Designing a minibinder for an RHS repeat domain-containing protein

The target is an RHS repeat domain-containing protein, and the sequence used here may be just one of its domains. The binding site runs across several strands and their adjoining loops.

Target sequence: MSDSSTLKYSYNKFGQLSAIHLQQANSTAVELAALSYDSQGNIQTLQFGNDITLTQKFDVFNRLTQQQLTHPAQALFDTCTYNYDSVNQLIARKEEGVSSHNINFEYNSLGQLIQQNLVSSENKKPRNTSGIVLVTLLANQKFKIMI

Starting binder, 70 residues: MEVKLTPEELEEFKRLQSAIEERLDRAYEKYERGEELSDEEVRELIRLMMELFEWAARRGRRAEEEERRR

The binder has a short strand followed by two helices. Its strand pairs with target residues S5 to Y9, while its second helix lies against hydrophobic target side chains. All structures and binding effects here are computed estimates, untested by experiment. Each round makes substitutions in the incumbent, the best binder so far, and is compared with it.

M1W with L5T: keep or toss, going by predicted binding? Toss; modeled binding worsens greatly. Binder M1 and L5 hydrogen-bond through their backbones to target Y9 and S5, and their side chains rest on Y9, S5 and L7. The variant has no reliable pose. A bulkier first residue or a shorter, polar fifth may upset the strand pairing.

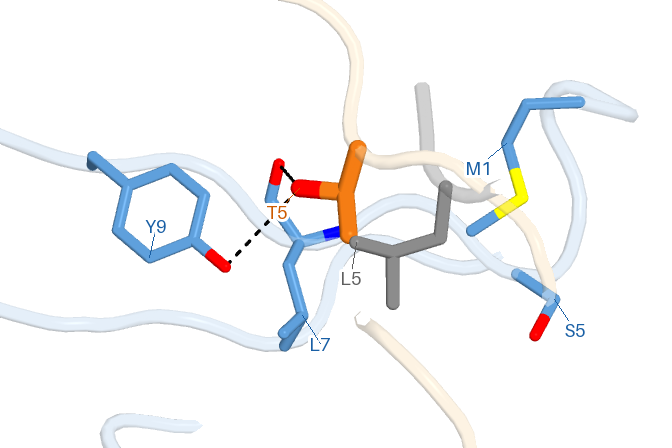
L5T near target M1, S5, L7 and Y9, with the old side chain gray, the new one orange and target residues blue. Each close-up shows one of several predicted models, with close polar atoms joined by dashes; a bond that most other predictions lack is treated as absent in the text.

Is the variant with L10W, D25S, E36P and G60N predicted to bind more poorly than the incumbent? Yes, much more poorly. The binder adopts a different pose. Its position 60 trades a backbone hydrogen bond to target Y9 for contact with target V98, position 36 leaves target R127, and positions 10 and 25 make no lasting contact. No single substitution can be blamed.

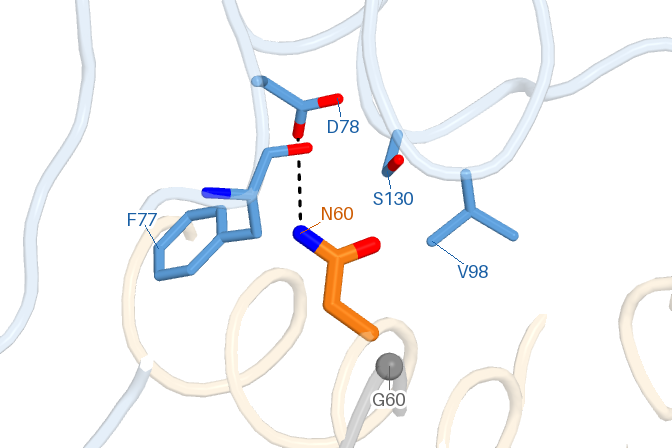
G60N with target F77, D78, V98 and S130, the old binder overlaid on the new pose.

Are V3E and Y28I together favorable for predicted binding? No, strongly unfavorable. Binder E3 keeps the backbone bond to target L7 but loses valine's packing on target Y9, plausibly because a charged group suits that aromatic neighbor poorly. Binder position 28 loses its faint contact with target L137, and the pose shifts.

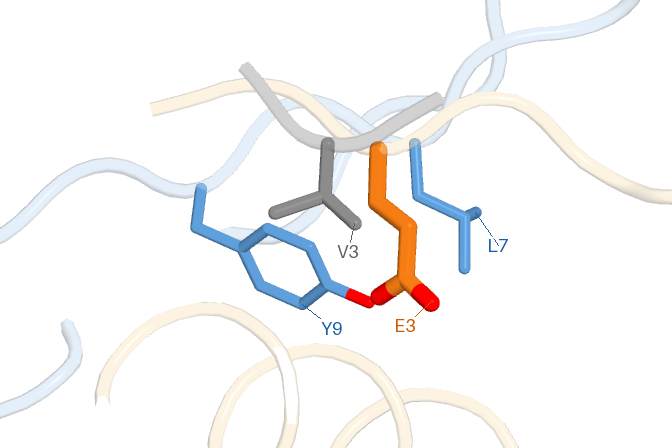
V3E beside target L7 and Y9.

E36K: keep or toss? Keep; predicted binding improves, and this becomes the incumbent. In the loop between the binder's helices, glutamate rests on target R127, whereas lysine forms a salt bridge with target D78 and a hydrogen bond to S99. The pose shifts, bringing binder L24, Y28 and Y31 against target N50, H71 and A75. Both the charge pairing and the repositioning may help.

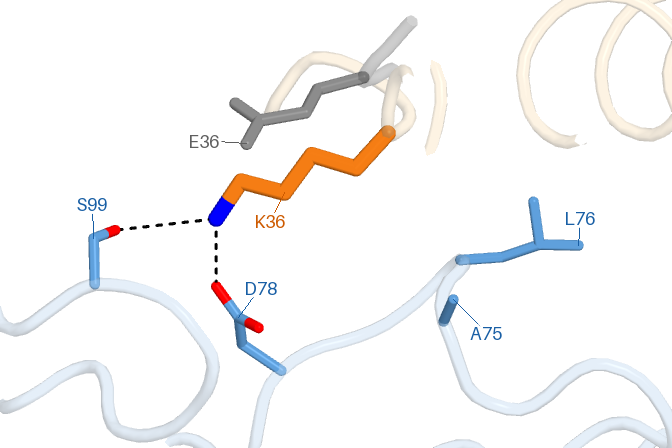
E36K with target A75, L76, D78 and S99, the old binder overlaid on the new pose.

Is the Y28W, K36R variant a poorer binder in the model? No, about equivalent, so the incumbent stays. Binder W28 loses tyrosine's hydrogen bond to target H71 but lies against H71, Q74 and L76. Binder R36 bridges to target D78 and E95 but gives up the bond to S99. Gains and losses may cancel.

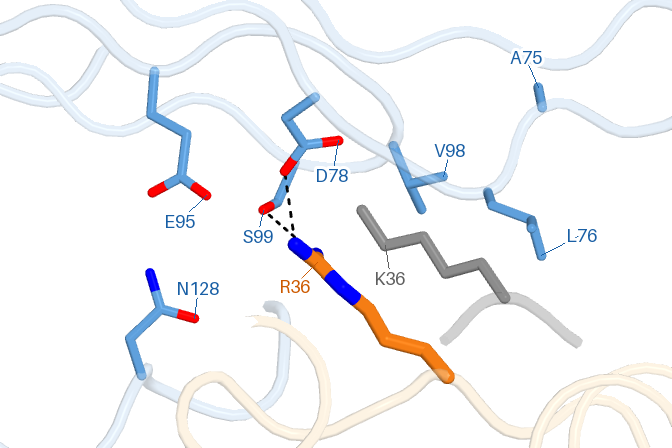
K36R among target A75, L76, D78, E95, V98, S99 and N128.

Do V3I and F53I favor computed binding? No, they are unfavorable. Binder I3 preserves valine's contacts. In the second helix, binder F53 spans target L17, I20, A33, L35 and L46, whereas isoleucine retains only A33 and L46 and adds F143. Poorer filling of this hydrophobic patch is the likelier cause.

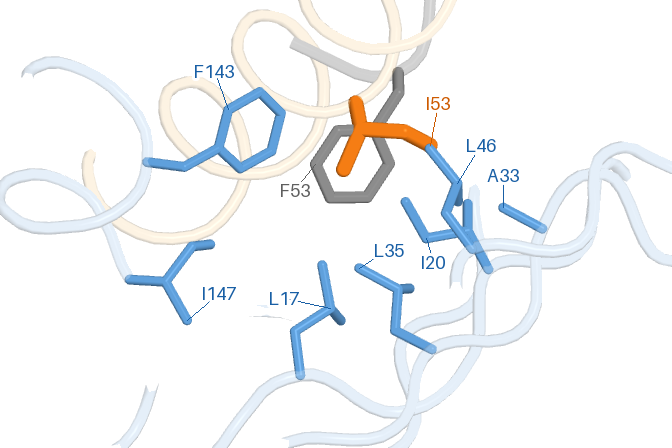
F53I with target L17, I20, A33, L35, L46, F143 and I147.

I46H with M49N: keep or toss? Keep; modeled binding improves, and both enter the incumbent. Binder I46 touches target L69, while histidine also reaches F48 and L54. Binder N49 retains methionine's contact with target F48, drops I52 and hydrogen-bonds to N50. Polar groups seem to suit this mix of greasy and polar surface, though neither substitution is tested alone. The gain comes even as binder K36 loses its salt bridge.

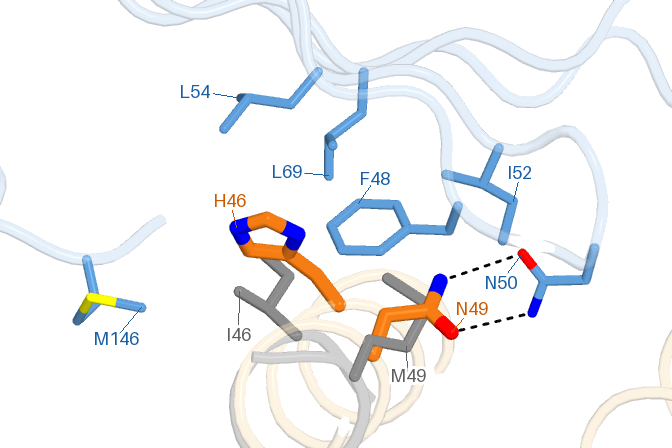
M49N and I46H with target F48, N50, I52, L54, L69 and M146.

Is the variant with M1L, L24N, D39R and V42Y expected to bind more poorly? No, it is predicted to bind better, and all four carry forward. Binder L1 preserves methionine's contacts, and binder N24 adds a hydrogen bond to target H71 while staying against N50. Binder R39 exchanges aspartate's bonds to target V98 and S99 for a salt bridge with E95 and a hydrogen bond to H101, despite the like charge of target R93 nearby.

Binder V42 touches only target L76, but tyrosine sets its ring against L69, F77, D78 and V98 and hydrogen-bonds to D78 and E95. That dual character looks well matched to a site with both hydrophobic and acidic residues, although the credit belongs to the whole set.

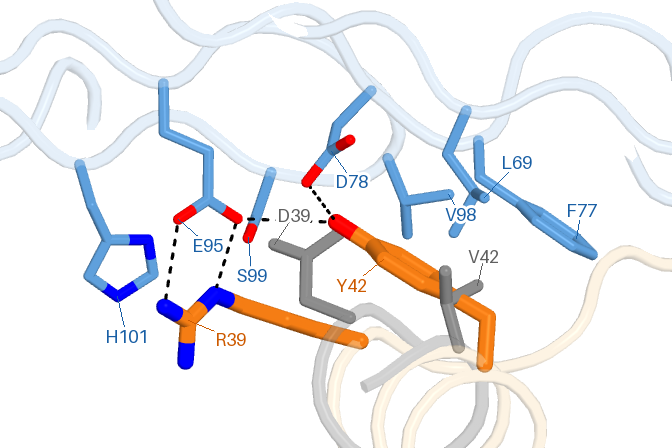
D39R and V42Y with target L69, F77, D78, E95, V98, S99 and H101.

Are L45F and G60L favorable for predicted binding? No, highly unfavorable. Binder F45 touches target I52 just as leucine does. Binder L60 leans on target Y9 but loses glycine's backbone bond to it, and binder L1 no longer packs there. Both replacements of G60 lose that bond, suggesting that glycine allows a close approach, though each comes with other substitutions.

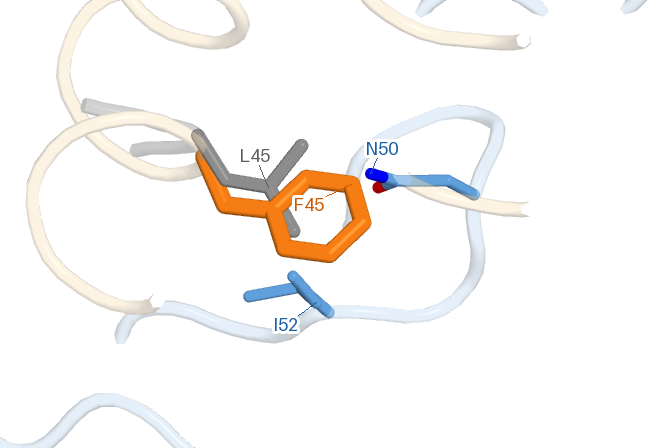
L45F beside target N50 and I52.

K30P with A56D: keep or toss? Toss; predicted binding falls sharply, and no dependable pose emerges. Binder K30 only grazes target Q74, but proline could disrupt the first helix. Binder A56 sits on target I20 with its backbone bonded to Y9, a setting where a charge could be costly to bury.

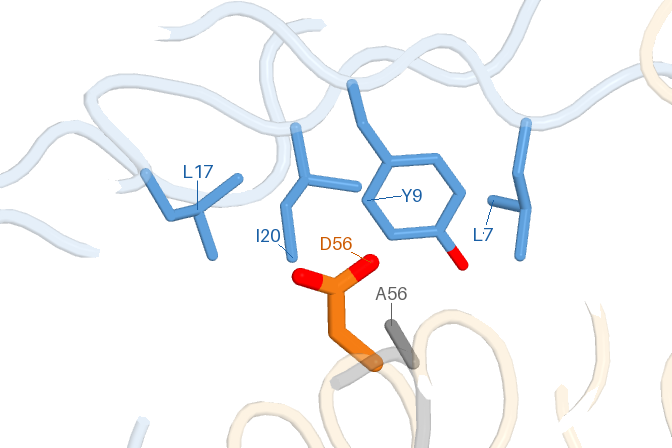
A56D with target L7, Y9, L17 and I20, the variant overlaid on the earlier design's pose.

Is the Y28N, A56R variant a poorer binder in the model? Yes, far poorer, again without a trustworthy pose. The substitutions remove binder Y28's ring from target H71 and A73 and put the opposite charge at position 56. Either sign of charge may be unwelcome there, but the accompanying substitutions leave room for doubt.

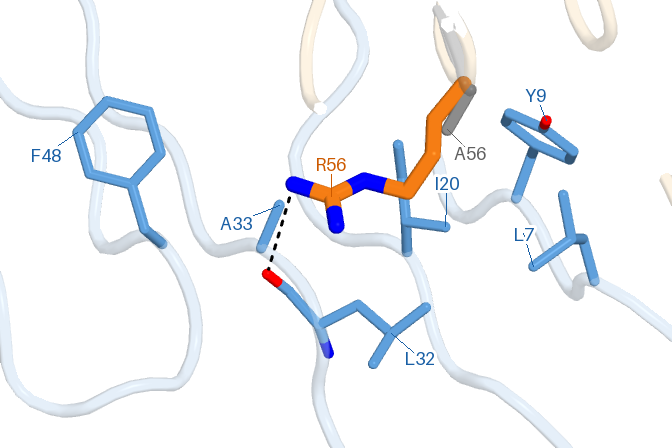
A56R among target L7, Y9, I20, L32, A33 and F48.

Do A19L, Y31H, Y42V and A56W favor computed binding? No, they are unfavorable. Binder position 19 stays clear of the target, and H31 loses tyrosine's contact with target Q74 while bonding to the A73 backbone. Binder V42 retains target F77 and V98 but loses L69 and both hydrogen bonds to the acids, a plausible cost. Binder W56 keeps alanine's contacts and adds target L7 and L32, so bulk alone seems unlikely to explain the lost poses with charged residues there.

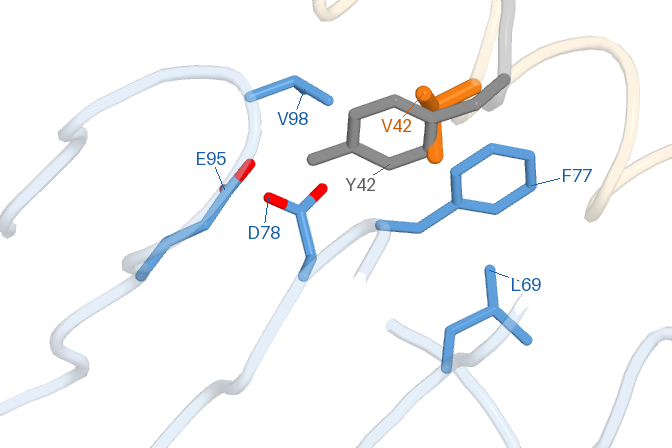
Y42V with target L69, F77, D78, E95 and V98.

F53K: keep or toss? Toss; modeled binding worsens greatly. The binder's phenylalanine covers target I20, A33, L35, L46, F48 and I147, while lysine reaches only A33 and L46. Made alone, this substitution shows that the position matters. With the isoleucine result, it suggests the patch needs a broad nonpolar side chain and tolerates charge badly.

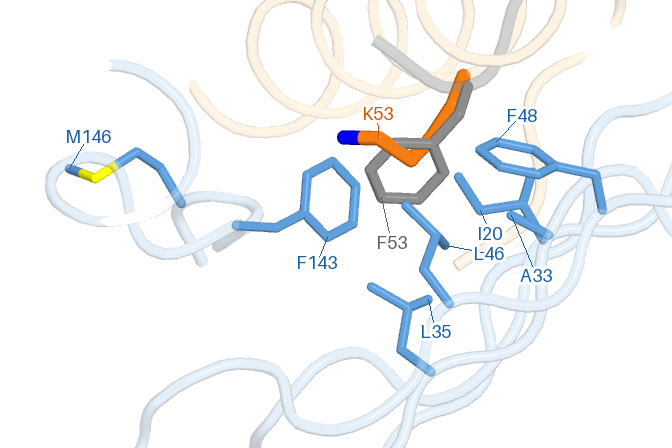
F53K among target I20, A33, L35, L46, F48, F143 and M146.

Is the I20Y variant predicted to be a poorer binder? Yes, poorer. Binder I20, in the first helix, just brushes target N50, and tyrosine presses against it. However, binder N24 switches its hydrogen bond from target H71 to N50, and binder A27 loses target H71 and Q74. The larger ring may disturb the helix's fit against that loop.

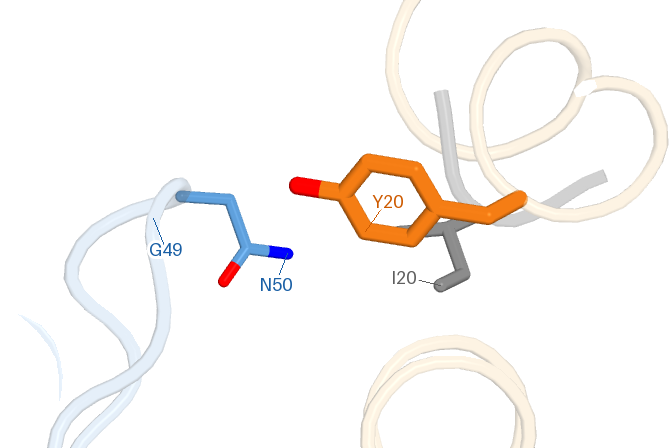
I20Y beside target G49 and N50.

Is F13W favorable for predicted binding? It is roughly neutral, and the incumbent stays. Binder F13, in the first helix, contacts target L22 and L32, while tryptophan contacts only L22. Small gains elsewhere, such as binder W55 meeting target L7, may compensate.

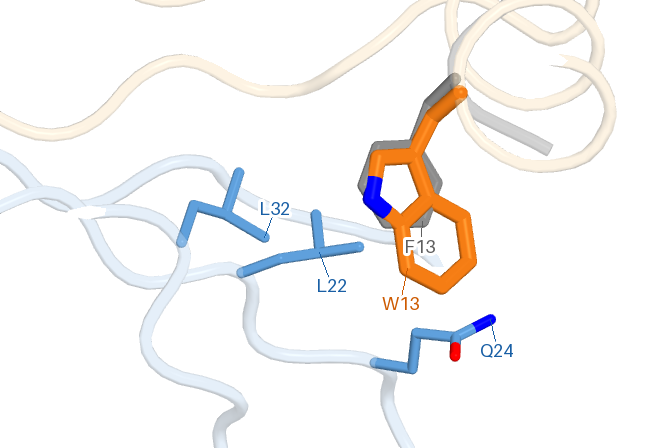
F13W with target L22, Q24 and L32.

R61W: keep or toss? Either, as computed binding hardly changes, and the incumbent is retained. Binder R61 has only a glancing contact with target I147, and tryptophan rests on target K142 instead. This position appears peripheral.

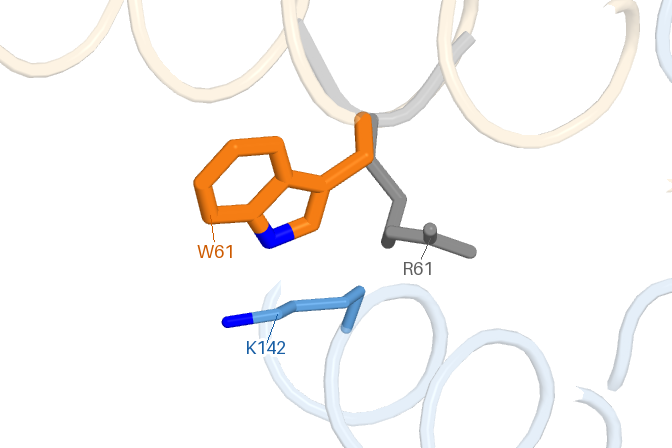
R61W beside target K142, the old binder overlaid on the new pose.

The best design overall carries M1L, L24N, E36K, D39R, V42Y, I46H and M49N. It is predicted to bind far better than the start, and its interface is modeled with confidence.

Final binder: LEVKLTPEELEEFKRLQSAIEERNDRAYEKYERGEKLSREEYRELHRLNMELFEWAARRGRRAEEEERRR

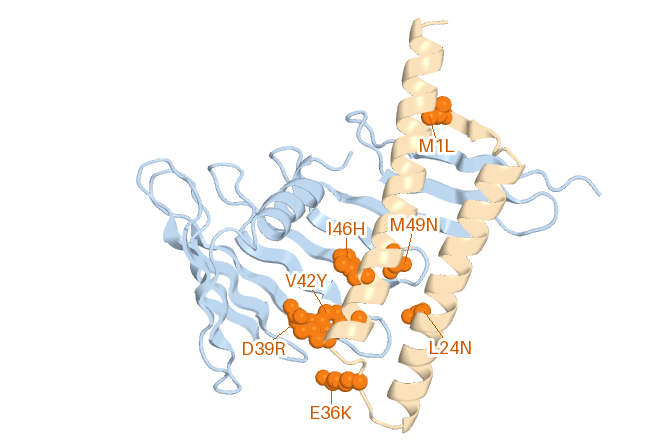
The whole final complex, with the target pale blue, the binder pale orange and side chains that differ from the start as orange spheres.

The predictions favor a binder strand paired with target S5 to Y9, with aliphatic side chains at binder positions 1, 3 and 5. In the second helix they favor phenylalanine at 53 on the hydrophobic patch, alanine at 56 and glycine at 60 near target Y9. Side chains that can both pack and hydrogen-bond appear to suit the rest: binder Y42 and R39 by the target's acidic D78 and E95, and binder H46, N49 and N24 around target F48, N50 and H71. Lysine at binder 36 improves predicted binding when introduced, though its salt bridge does not persist.

The models argue against lysine or a smaller side chain at binder 53 and against tyrosine at binder 20. Less certainly, since these substitutions come in groups, they disfavor charge at binder 3 or 56, replacing its G60 and shrinking its Y42. Tryptophan at binder 13 or 61 brings no predicted benefit.